User: A tyrosine sits in a loop of the site on my target, a methyltransferase domain-containing protein from Acinetobacter. How does my minibinder meet it and the surrounding surface?

Target: MSQIFAELTQDQPHRPILEFALQYVDSSLPRVVIDCGCGAGNEAAFLLKHDYLVYAFDPSEAAQLACQHRFKNHPKFFFSNHIFEDYSYPSASIIVALFSLFFCAPSQIDHVFAKMKHALPQGGILLIQLLGQDDPWLSKQSQTMKGFNRQQIEQLFIEDYEILLNQETRTEHPNAYGKMKFWNFHTLILKKI

Starting minibinder: GRYYTMMEEFQLGRIAQRIKNNNKLSEENKEKFYKIFKKLVDKGASVETVKEALKKAVEELLK

This is the structural model for those sequences.
């Protein structure tokens, strides 16, 4: 790999927050994870390396092709070409939705939360990210995205979950064209009581 | 239509900035690489497709 190409395209293999969240999983629970909006499978690859059975879904054809190529016929990897709203959530010890849940329809997101909650046993983990109320995407996509503040997040989960992490990120970062954009999102690690 | 996740936005945004700021590319090659990049992003190409096109552009440069 040329040095120029590496400099242009180098990325982390998986999100570090995943390793942190796995510390909270009860060892008595089955090693089963759902990777929601899995993309090219960076999180899935890490989870498979650590002997998890991975149920992954993503609506994009590009993700499907990338995962098929990357994992081929791996016996512990199962891909579904679905959106959050249509997926049938199997029982799992961990559900991961990193940078993907933002695109769930606002009218359906409470139903999706209910499905995810039902799929987890006591002691199961949700690792999810939700769009913040100050992200500019809300003004551009006012009918198709829902933003959350800290109080709304706590209200959603406080009755049935221990909130292990509720971290708000507020940062400037380039968008897909390299133009600086303000980003606001929450990262949550939640343990089912 | 073209619709990127936030993770794809971040990955593509970093690539775009790195093209603009690379110290081994001439200004002419930065412009050439960014045109290739932007054409694919306008079409909603996957991050992997964008990376493959940039790989080919680097290979042509180094011939």
């Amino acid at each position: 790999m040329s040095q120029i190409f590496a400099e242009l395209t180098q990325d982390q293999p998986h999100r570090p927050i995943l390793e942190f969240a796995l510390q909270y999983v009860d060892s008595s629970l089955p090693r089963v994870v759902i990777d929601c909006g899995c993309g090219a499978g960076n999180e899935a690859a890490f989870l498979l390396k650590h002997d998890y059975l991975v149920y992954a879904f993503d609506p994009s054809e590009a993700a499907q092709l990338a995962c098929q190529h990357r994992f081929k016929n791996h016996p512990k990897f199962f891909f579904s070409n679905h959106i959050f709203e249509d997926y049938s959530y199997p029982s799992a010890s961990i559900i991961v939705a990193l940078f993907s849940l933002f695109f769930c329809a606002p009218s359906q997101i409470d139903h999706v939360f209910a499905k995810m909650k039902h799929a987890l046993p006591q002691g199961g983990i949700l690792l999810i990210q939700l769009l913040g109320q100050d992200d500019p995407w809300l003004s551009k996509q006012s009918q198709t995205m829902k933003g959350f503040n800290r109080q709304q997040i706590e209200q959603l989960f406080i009755e049935d979950y221990e909130i292990l992490l509720n971290q708000e990120t507020r940062t400037e970062h380039p968008n897909a064209y390299g133009k600086m954009k303000f980003w606001n999102f929450h990262t949550l690690i939640l343990k089912k009581i | 239509g073209r619709y990127y996740t936030m993770m794809e936005e971040f990955q593509l945004g970093r690539i775009a900035q790195r093209i603009k700021n690379n110290n081994k590319l001439s200004e002419e090659n930065k412009e050439k690489f960014y045109k290739i990049f932007k054409k694919l992003v306008d079409k909603g190409a996957s991050v992997e497709t964008v990376k493959e096109a940039l790989k080919k552009a680097v290979e042509e440069l180094l011939k």

Model: All structures and binding changes here come from computation, not measurement. That tyrosine, Tyr177, lies against the binder's second helix. The first helix sets Met6 and Phe10 among target aromatics, including Phe99 and Trp183, while the following loop and the third helix meet the target's N-terminal helix.

User: What does the replacement E9D do in the first helix?

Model: Predicted affinity decreases sharply. Binder Glu9 rests against target Trp137, Ala176 and Trp183 and hydrogen-bonds to the Ala176 backbone. Aspartate keeps that bond and adds contact with Asn175 but loses Trp183, suggesting that reach matters. The starting design remains the current lead.

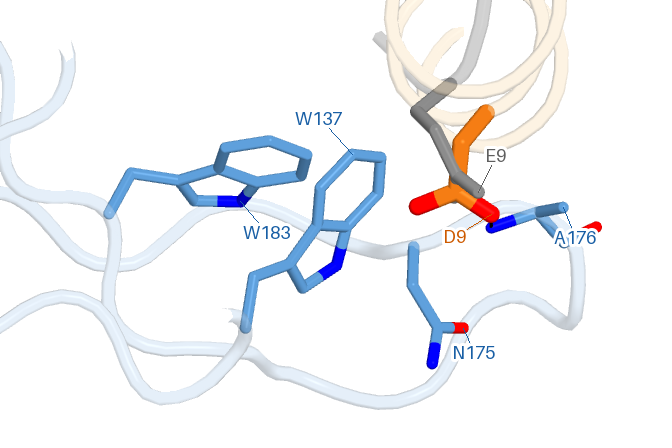
E9D, with the old side chain gray, the new one orange, and target Trp137, Asn175, Ala176 and Trp183 blue. Throughout, dashed lines are the polar contacts of just the one model drawn; a bond that most other predictions lack is treated as absent in the text.

User: And N22H, in the loop after that helix?

Model: It comes out ahead in the prediction and becomes the current lead. Like asparagine, histidine hydrogen-bonds to target Glu7 and touches Leu8, but it also reaches Ile4. Its ring probably suits this mixed polar and nonpolar surface. Nearby, binder Lys24 trades packing against Gln3 and Ile4 for a hydrogen bond to Gln3.

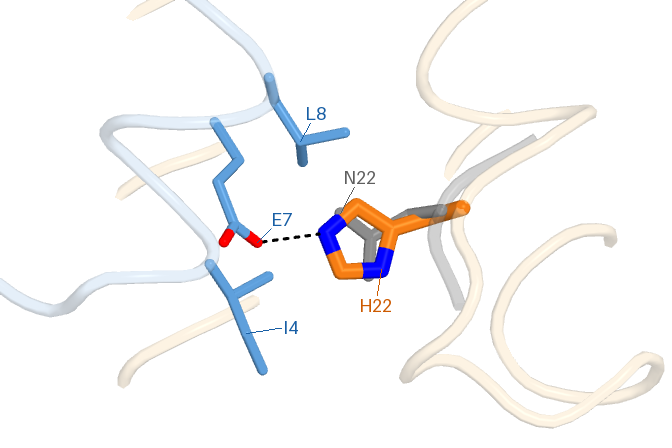
N22H beside target Ile4, Glu7 and Leu8.

User: How does A16R fare in the first helix?

Model: It is predicted to be strongly deleterious and is dropped. Binder Ala16 only grazes target Ala176, Tyr177 and Gly178. The variant cannot be placed reliably, so a lack of room for arginine is only a guess.

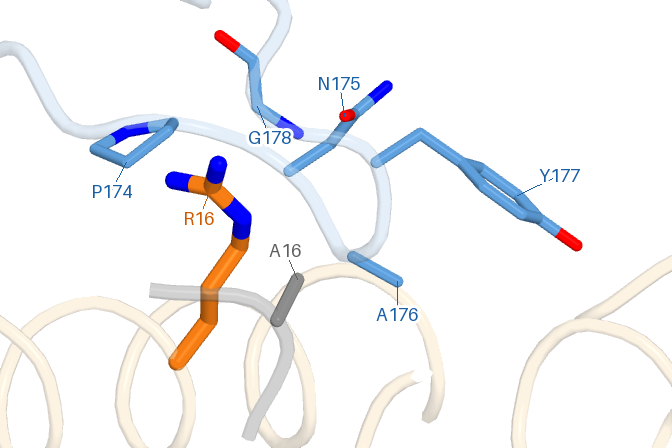
A16R with the target stretch from Pro174 to Gly178.

User: What about Y3M, in the binder's opening loop?

Model: This step is predicted to boost binding, so Met3 joins His22 in the current lead. Just before the replacement, Tyr3 leans on target Gln141, whereas methionine settles against Phe103, Trp137 and Met145. A flexible nonpolar chain seems to fit this hydrophobic patch better.

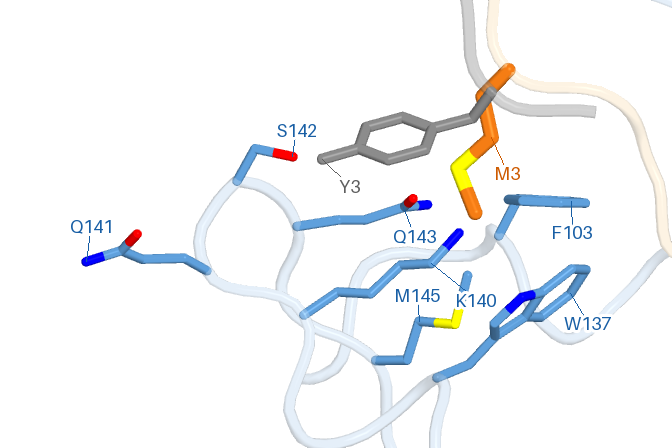
Y3M near target Phe103, Trp137, Gln141 and Met145.

User: What happens with D42E in the second helix?

Model: The variant is expected to be a much weaker binder, so Asp42 stays. Aspartate hydrogen-bonds to target Tyr177, while glutamate finds no lasting partner, perhaps because the extra carbon misplaces its carboxylate. Binder Met3 and Met6 also lose some packing.

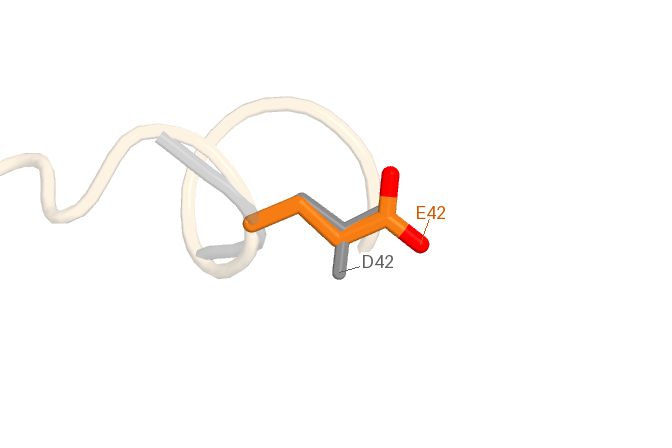
D42E, with the old binder laid onto the new pose and no target residue near enough to draw.

User: Suppose the first helix takes E9A and Q11R together?

Model: The pair comes out far behind in the prediction and is discarded. Arg11 forms a salt bridge with target Asp11, which glutamine hardly reached. However, Ala9 gives up Trp137, Trp183 and the hydrogen bond to Ala176, and binder Ile19 leaves target Leu8. This step alone cannot apportion the blame.

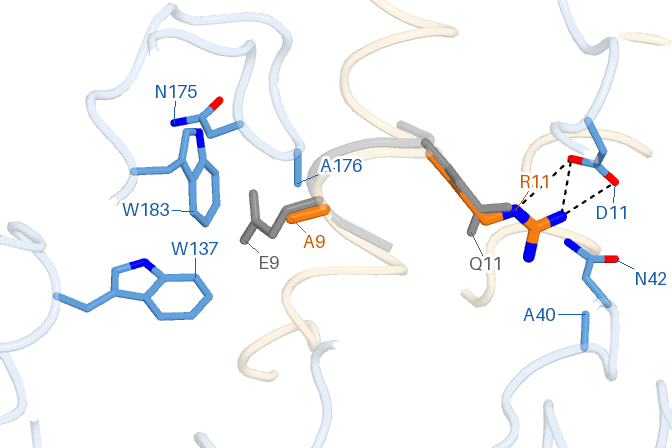
E9A and Q11R with target Asp11, Asn42, Trp137, Ala176 and Trp183.

User: And S46F, in the loop before the third helix?

Model: It is predicted to diminish binding and is not kept. Phenylalanine rests on target Ala62, which serine only brushed, but binder Met3 loses target Trp137. The new peripheral contact may not repay that loss.

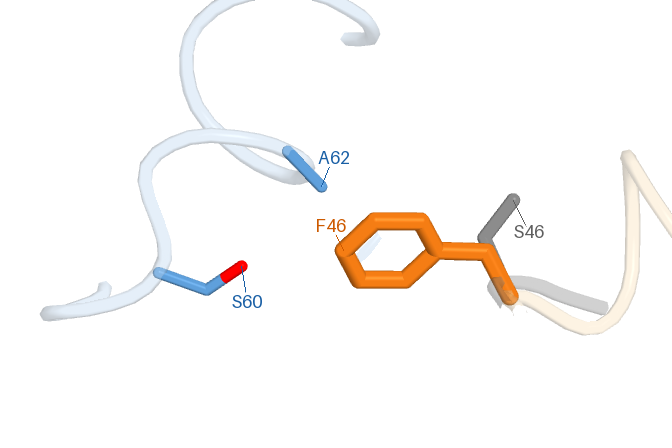
S46F next to target Ser60 and Ala62.

User: What does D42S do?

Model: Predicted affinity decreases greatly, leaving the current lead unchanged. There is no dependable model of this complex, but serine may be too short or too weak an acceptor for target Tyr177. Together with D42E, this suggests that the position needs aspartate's particular geometry.

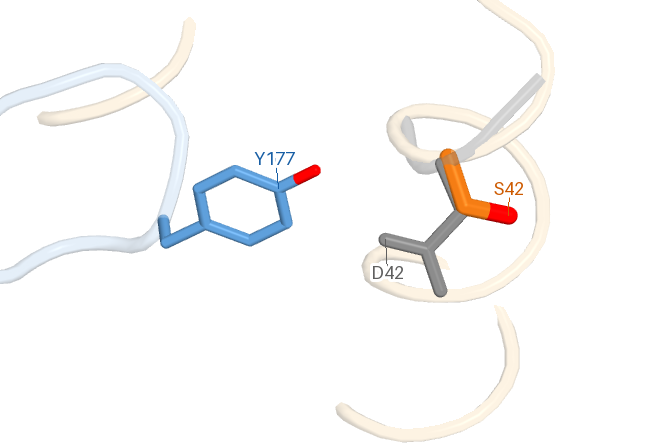
D42S by target Tyr177, with the variant laid onto the earlier design's pose.

User: How about M3T in the opening loop with F10N in the first helix?

Model: Together they are predicted to be highly deleterious, and neither is carried forward. In the current lead, Met3 covers its hydrophobic patch and Phe10 nestles among target Phe99, His173, Trp183 and Phe185. Smaller polar residues plausibly sacrifice that packing, though the variant's placement is uncertain and the two effects cannot be separated.

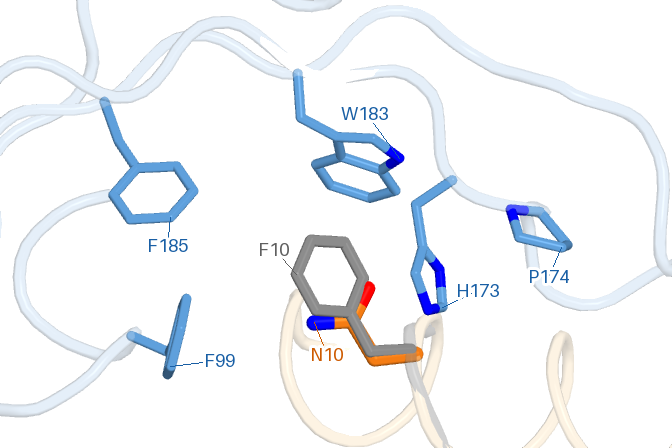
F10N among target Phe99, His173, Trp183 and Phe185.

User: What if A16R is combined with K55E in the third helix?

Model: That design falls far behind in the prediction and is set aside. Binder Lys55 lies on target Phe5 beforehand, but no trustworthy arrangement emerges afterward. A16R was already very costly alone, so this says little about K55E.

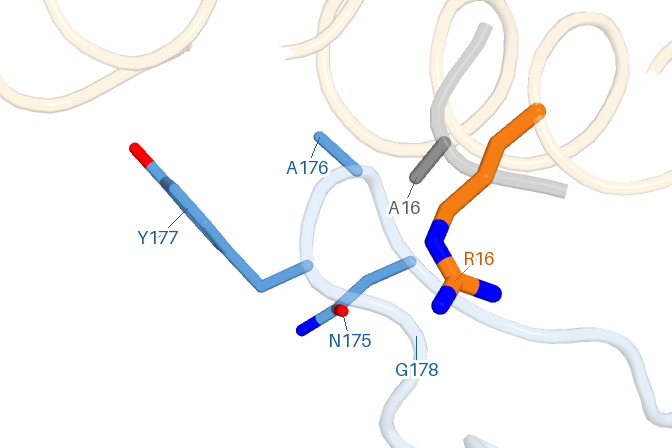
A16R alongside target Asn175, Ala176, Tyr177 and Gly178.

User: And K24E, in the loop after the first helix?

Model: A far weaker binder is expected, so Lys24 is retained. It hydrogen-bonds to target Gln3 and forms a salt bridge with Glu7. Glutamate would presumably repel Glu7, although the modelled complex is too uncertain to show this.

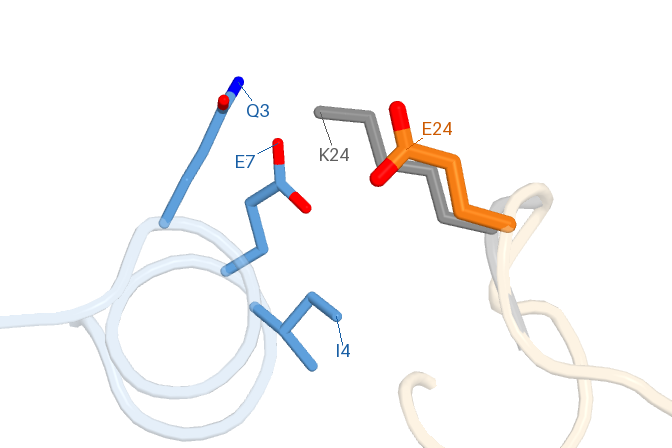
K24E near target Gln3, Ile4 and Glu7, with the variant laid onto the earlier design's pose.

User: What comes of L54F in the third helix?

Model: It is predicted to diminish binding severely and is dropped. Leucine skims target Phe5 and Thr9, while phenylalanine presses on both and on Leu8. Binder Ile19 loses Leu8, so the ring may disturb neighboring packing, but the contacts do not explain so large a drop.

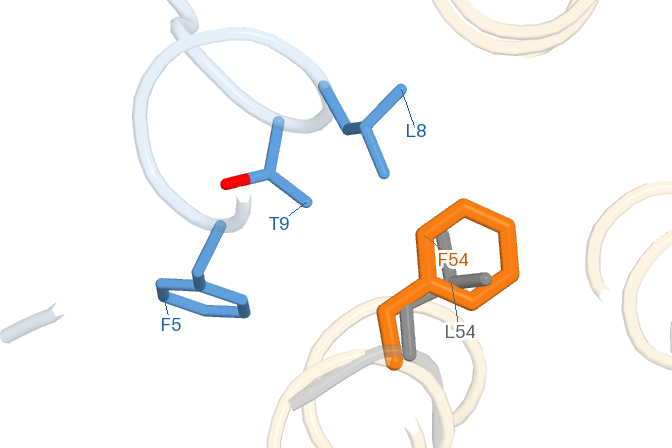
L54F with target Phe5, Leu8 and Thr9, the old binder laid onto the new pose.

User: How does E48D do in the same helix?

Model: Predicted affinity decreases steeply, and Glu48 stays. Glutamate scarcely meets target Ala40, and aspartate is just as loosely associated with Asn42 and Arg70. Elsewhere, binder Met6 gains target Phe103 while Met3 loses its whole hydrophobic patch. Why this small replacement acts at such a distance is unclear.

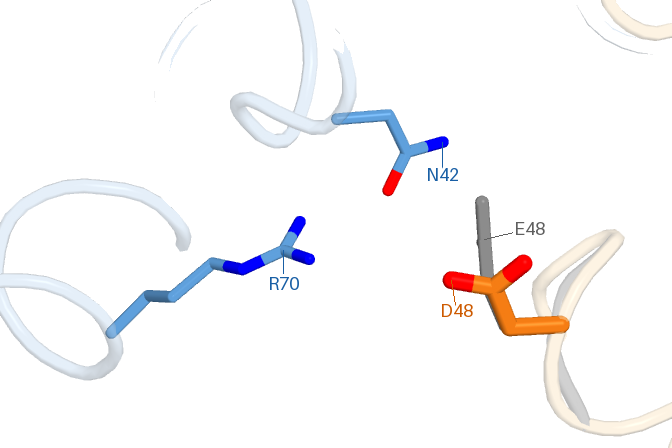
E48D with target Asn42 and Arg70, the old binder laid onto the new pose.

User: What about E9A by itself?

Model: It is predicted to be very deleterious, so the current lead stands. Alanine touches target Trp183 but loses Trp137 and Ala176, including the backbone hydrogen bond, and binder Phe10 slips off Phe185. E9A could therefore account for the earlier result with Q11R. Considering E9D too, the position appears to need glutamate's length, probably along with its polar tip.

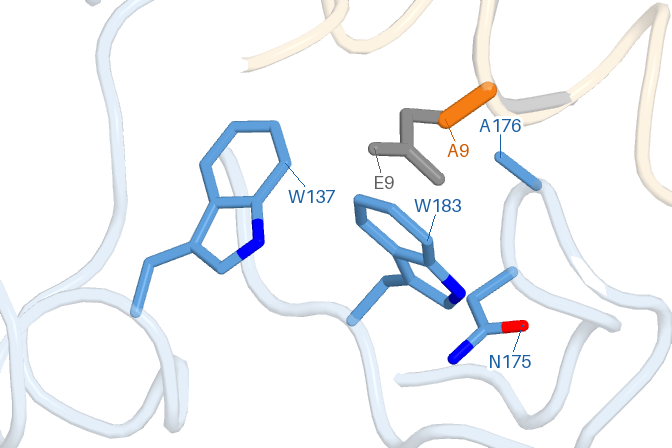
E9A amid target Trp137, Asn175, Ala176 and Trp183.

User: And T5N in the opening loop?

Model: This step comes out behind in the prediction and is not adopted. Threonine sits against target Phe103, whereas asparagine hydrogen-bonds to the Gly37 backbone. Binder Met6 gains Phe103 and a backbone hydrogen bond with Phe99, but Met3 leaves Phe103, Trp137 and Met145. The lost packing probably outweighs the gains.

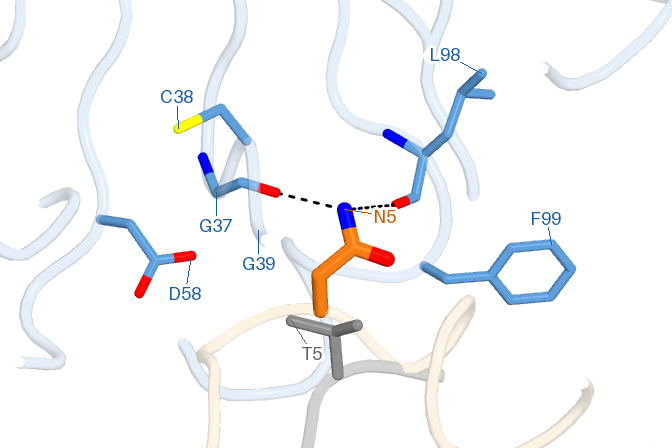
T5N with target Gly37, Asp58, Leu98 and Phe99, the old binder laid onto the new pose.

User: What do M7D and Q11R do together in the first helix?

Model: Predicted affinity increases, and both enter the current lead. Met7 lay against target Arg15 and Phe99, and Asp7 keeps Phe99 while forming a salt bridge with Arg15. Where Gln11 made only glancing contact, Arg11 pairs with target Asp11 and hydrogen-bonds to the backbones of Gln12 and Pro13. It also comes close to the positive Arg15, a repulsion that Asp7 may soften. Neither replacement can be credited alone.

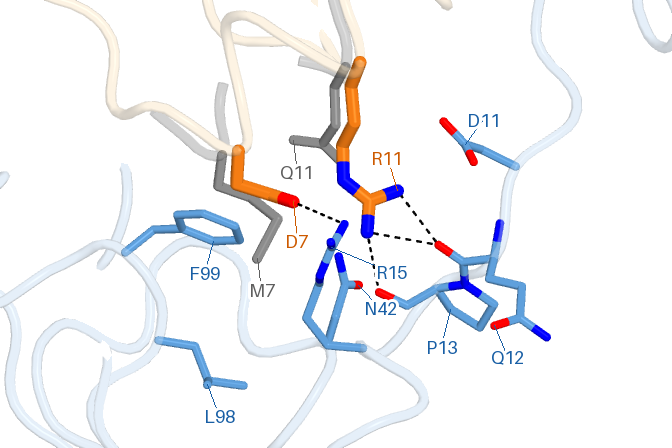
M7D and Q11R with target Asp11, Gln12, Pro13, Arg15 and Phe99.

User: Which design is best overall, and what does this target want?

Model: The design carrying Y3M, M7D, Q11R and N22H is best, and it is expected to be a much stronger binder than the start, with a confidently modelled interface.

Final design: GRMYTMDEEFRLGRIAQRIKNHNKLSEENKEKFYKIFKKLVDKGASVETVKEALKKAVEELLK

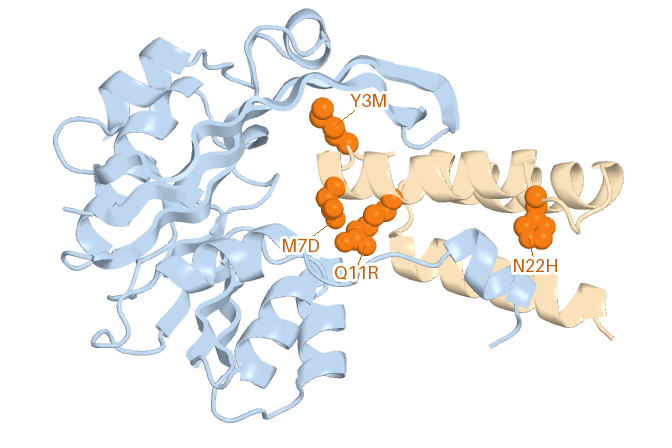
The whole final complex, with the target pale blue, the binder pale orange and the side chains that differ from the start as orange spheres.

The predictions favor a nonpolar core of binder Met3, Met6 and Phe10 on the target's aromatic surface. Around it, they favor acids of a particular length: Glu9 for the backbone of target Ala176 and the nearby tryptophans, and Asp42 for target Tyr177. They also favor complementary charges, with binder Asp7 facing target Arg15, Arg11 and Arg14 facing Asp11, and Lys24 facing Glu7. At binder position 22, they prefer a ring that can both pack and hydrogen-bond against the target's N-terminal helix.

They argue against bulky replacements such as arginine at binder position 16 or phenylalanine at 46 and 54, against resizing the acids at 9, 42 and 48, and against reversing the charge at 24. New contacts also tend not to pay in the predictions when Met3 loses its packing in exchange.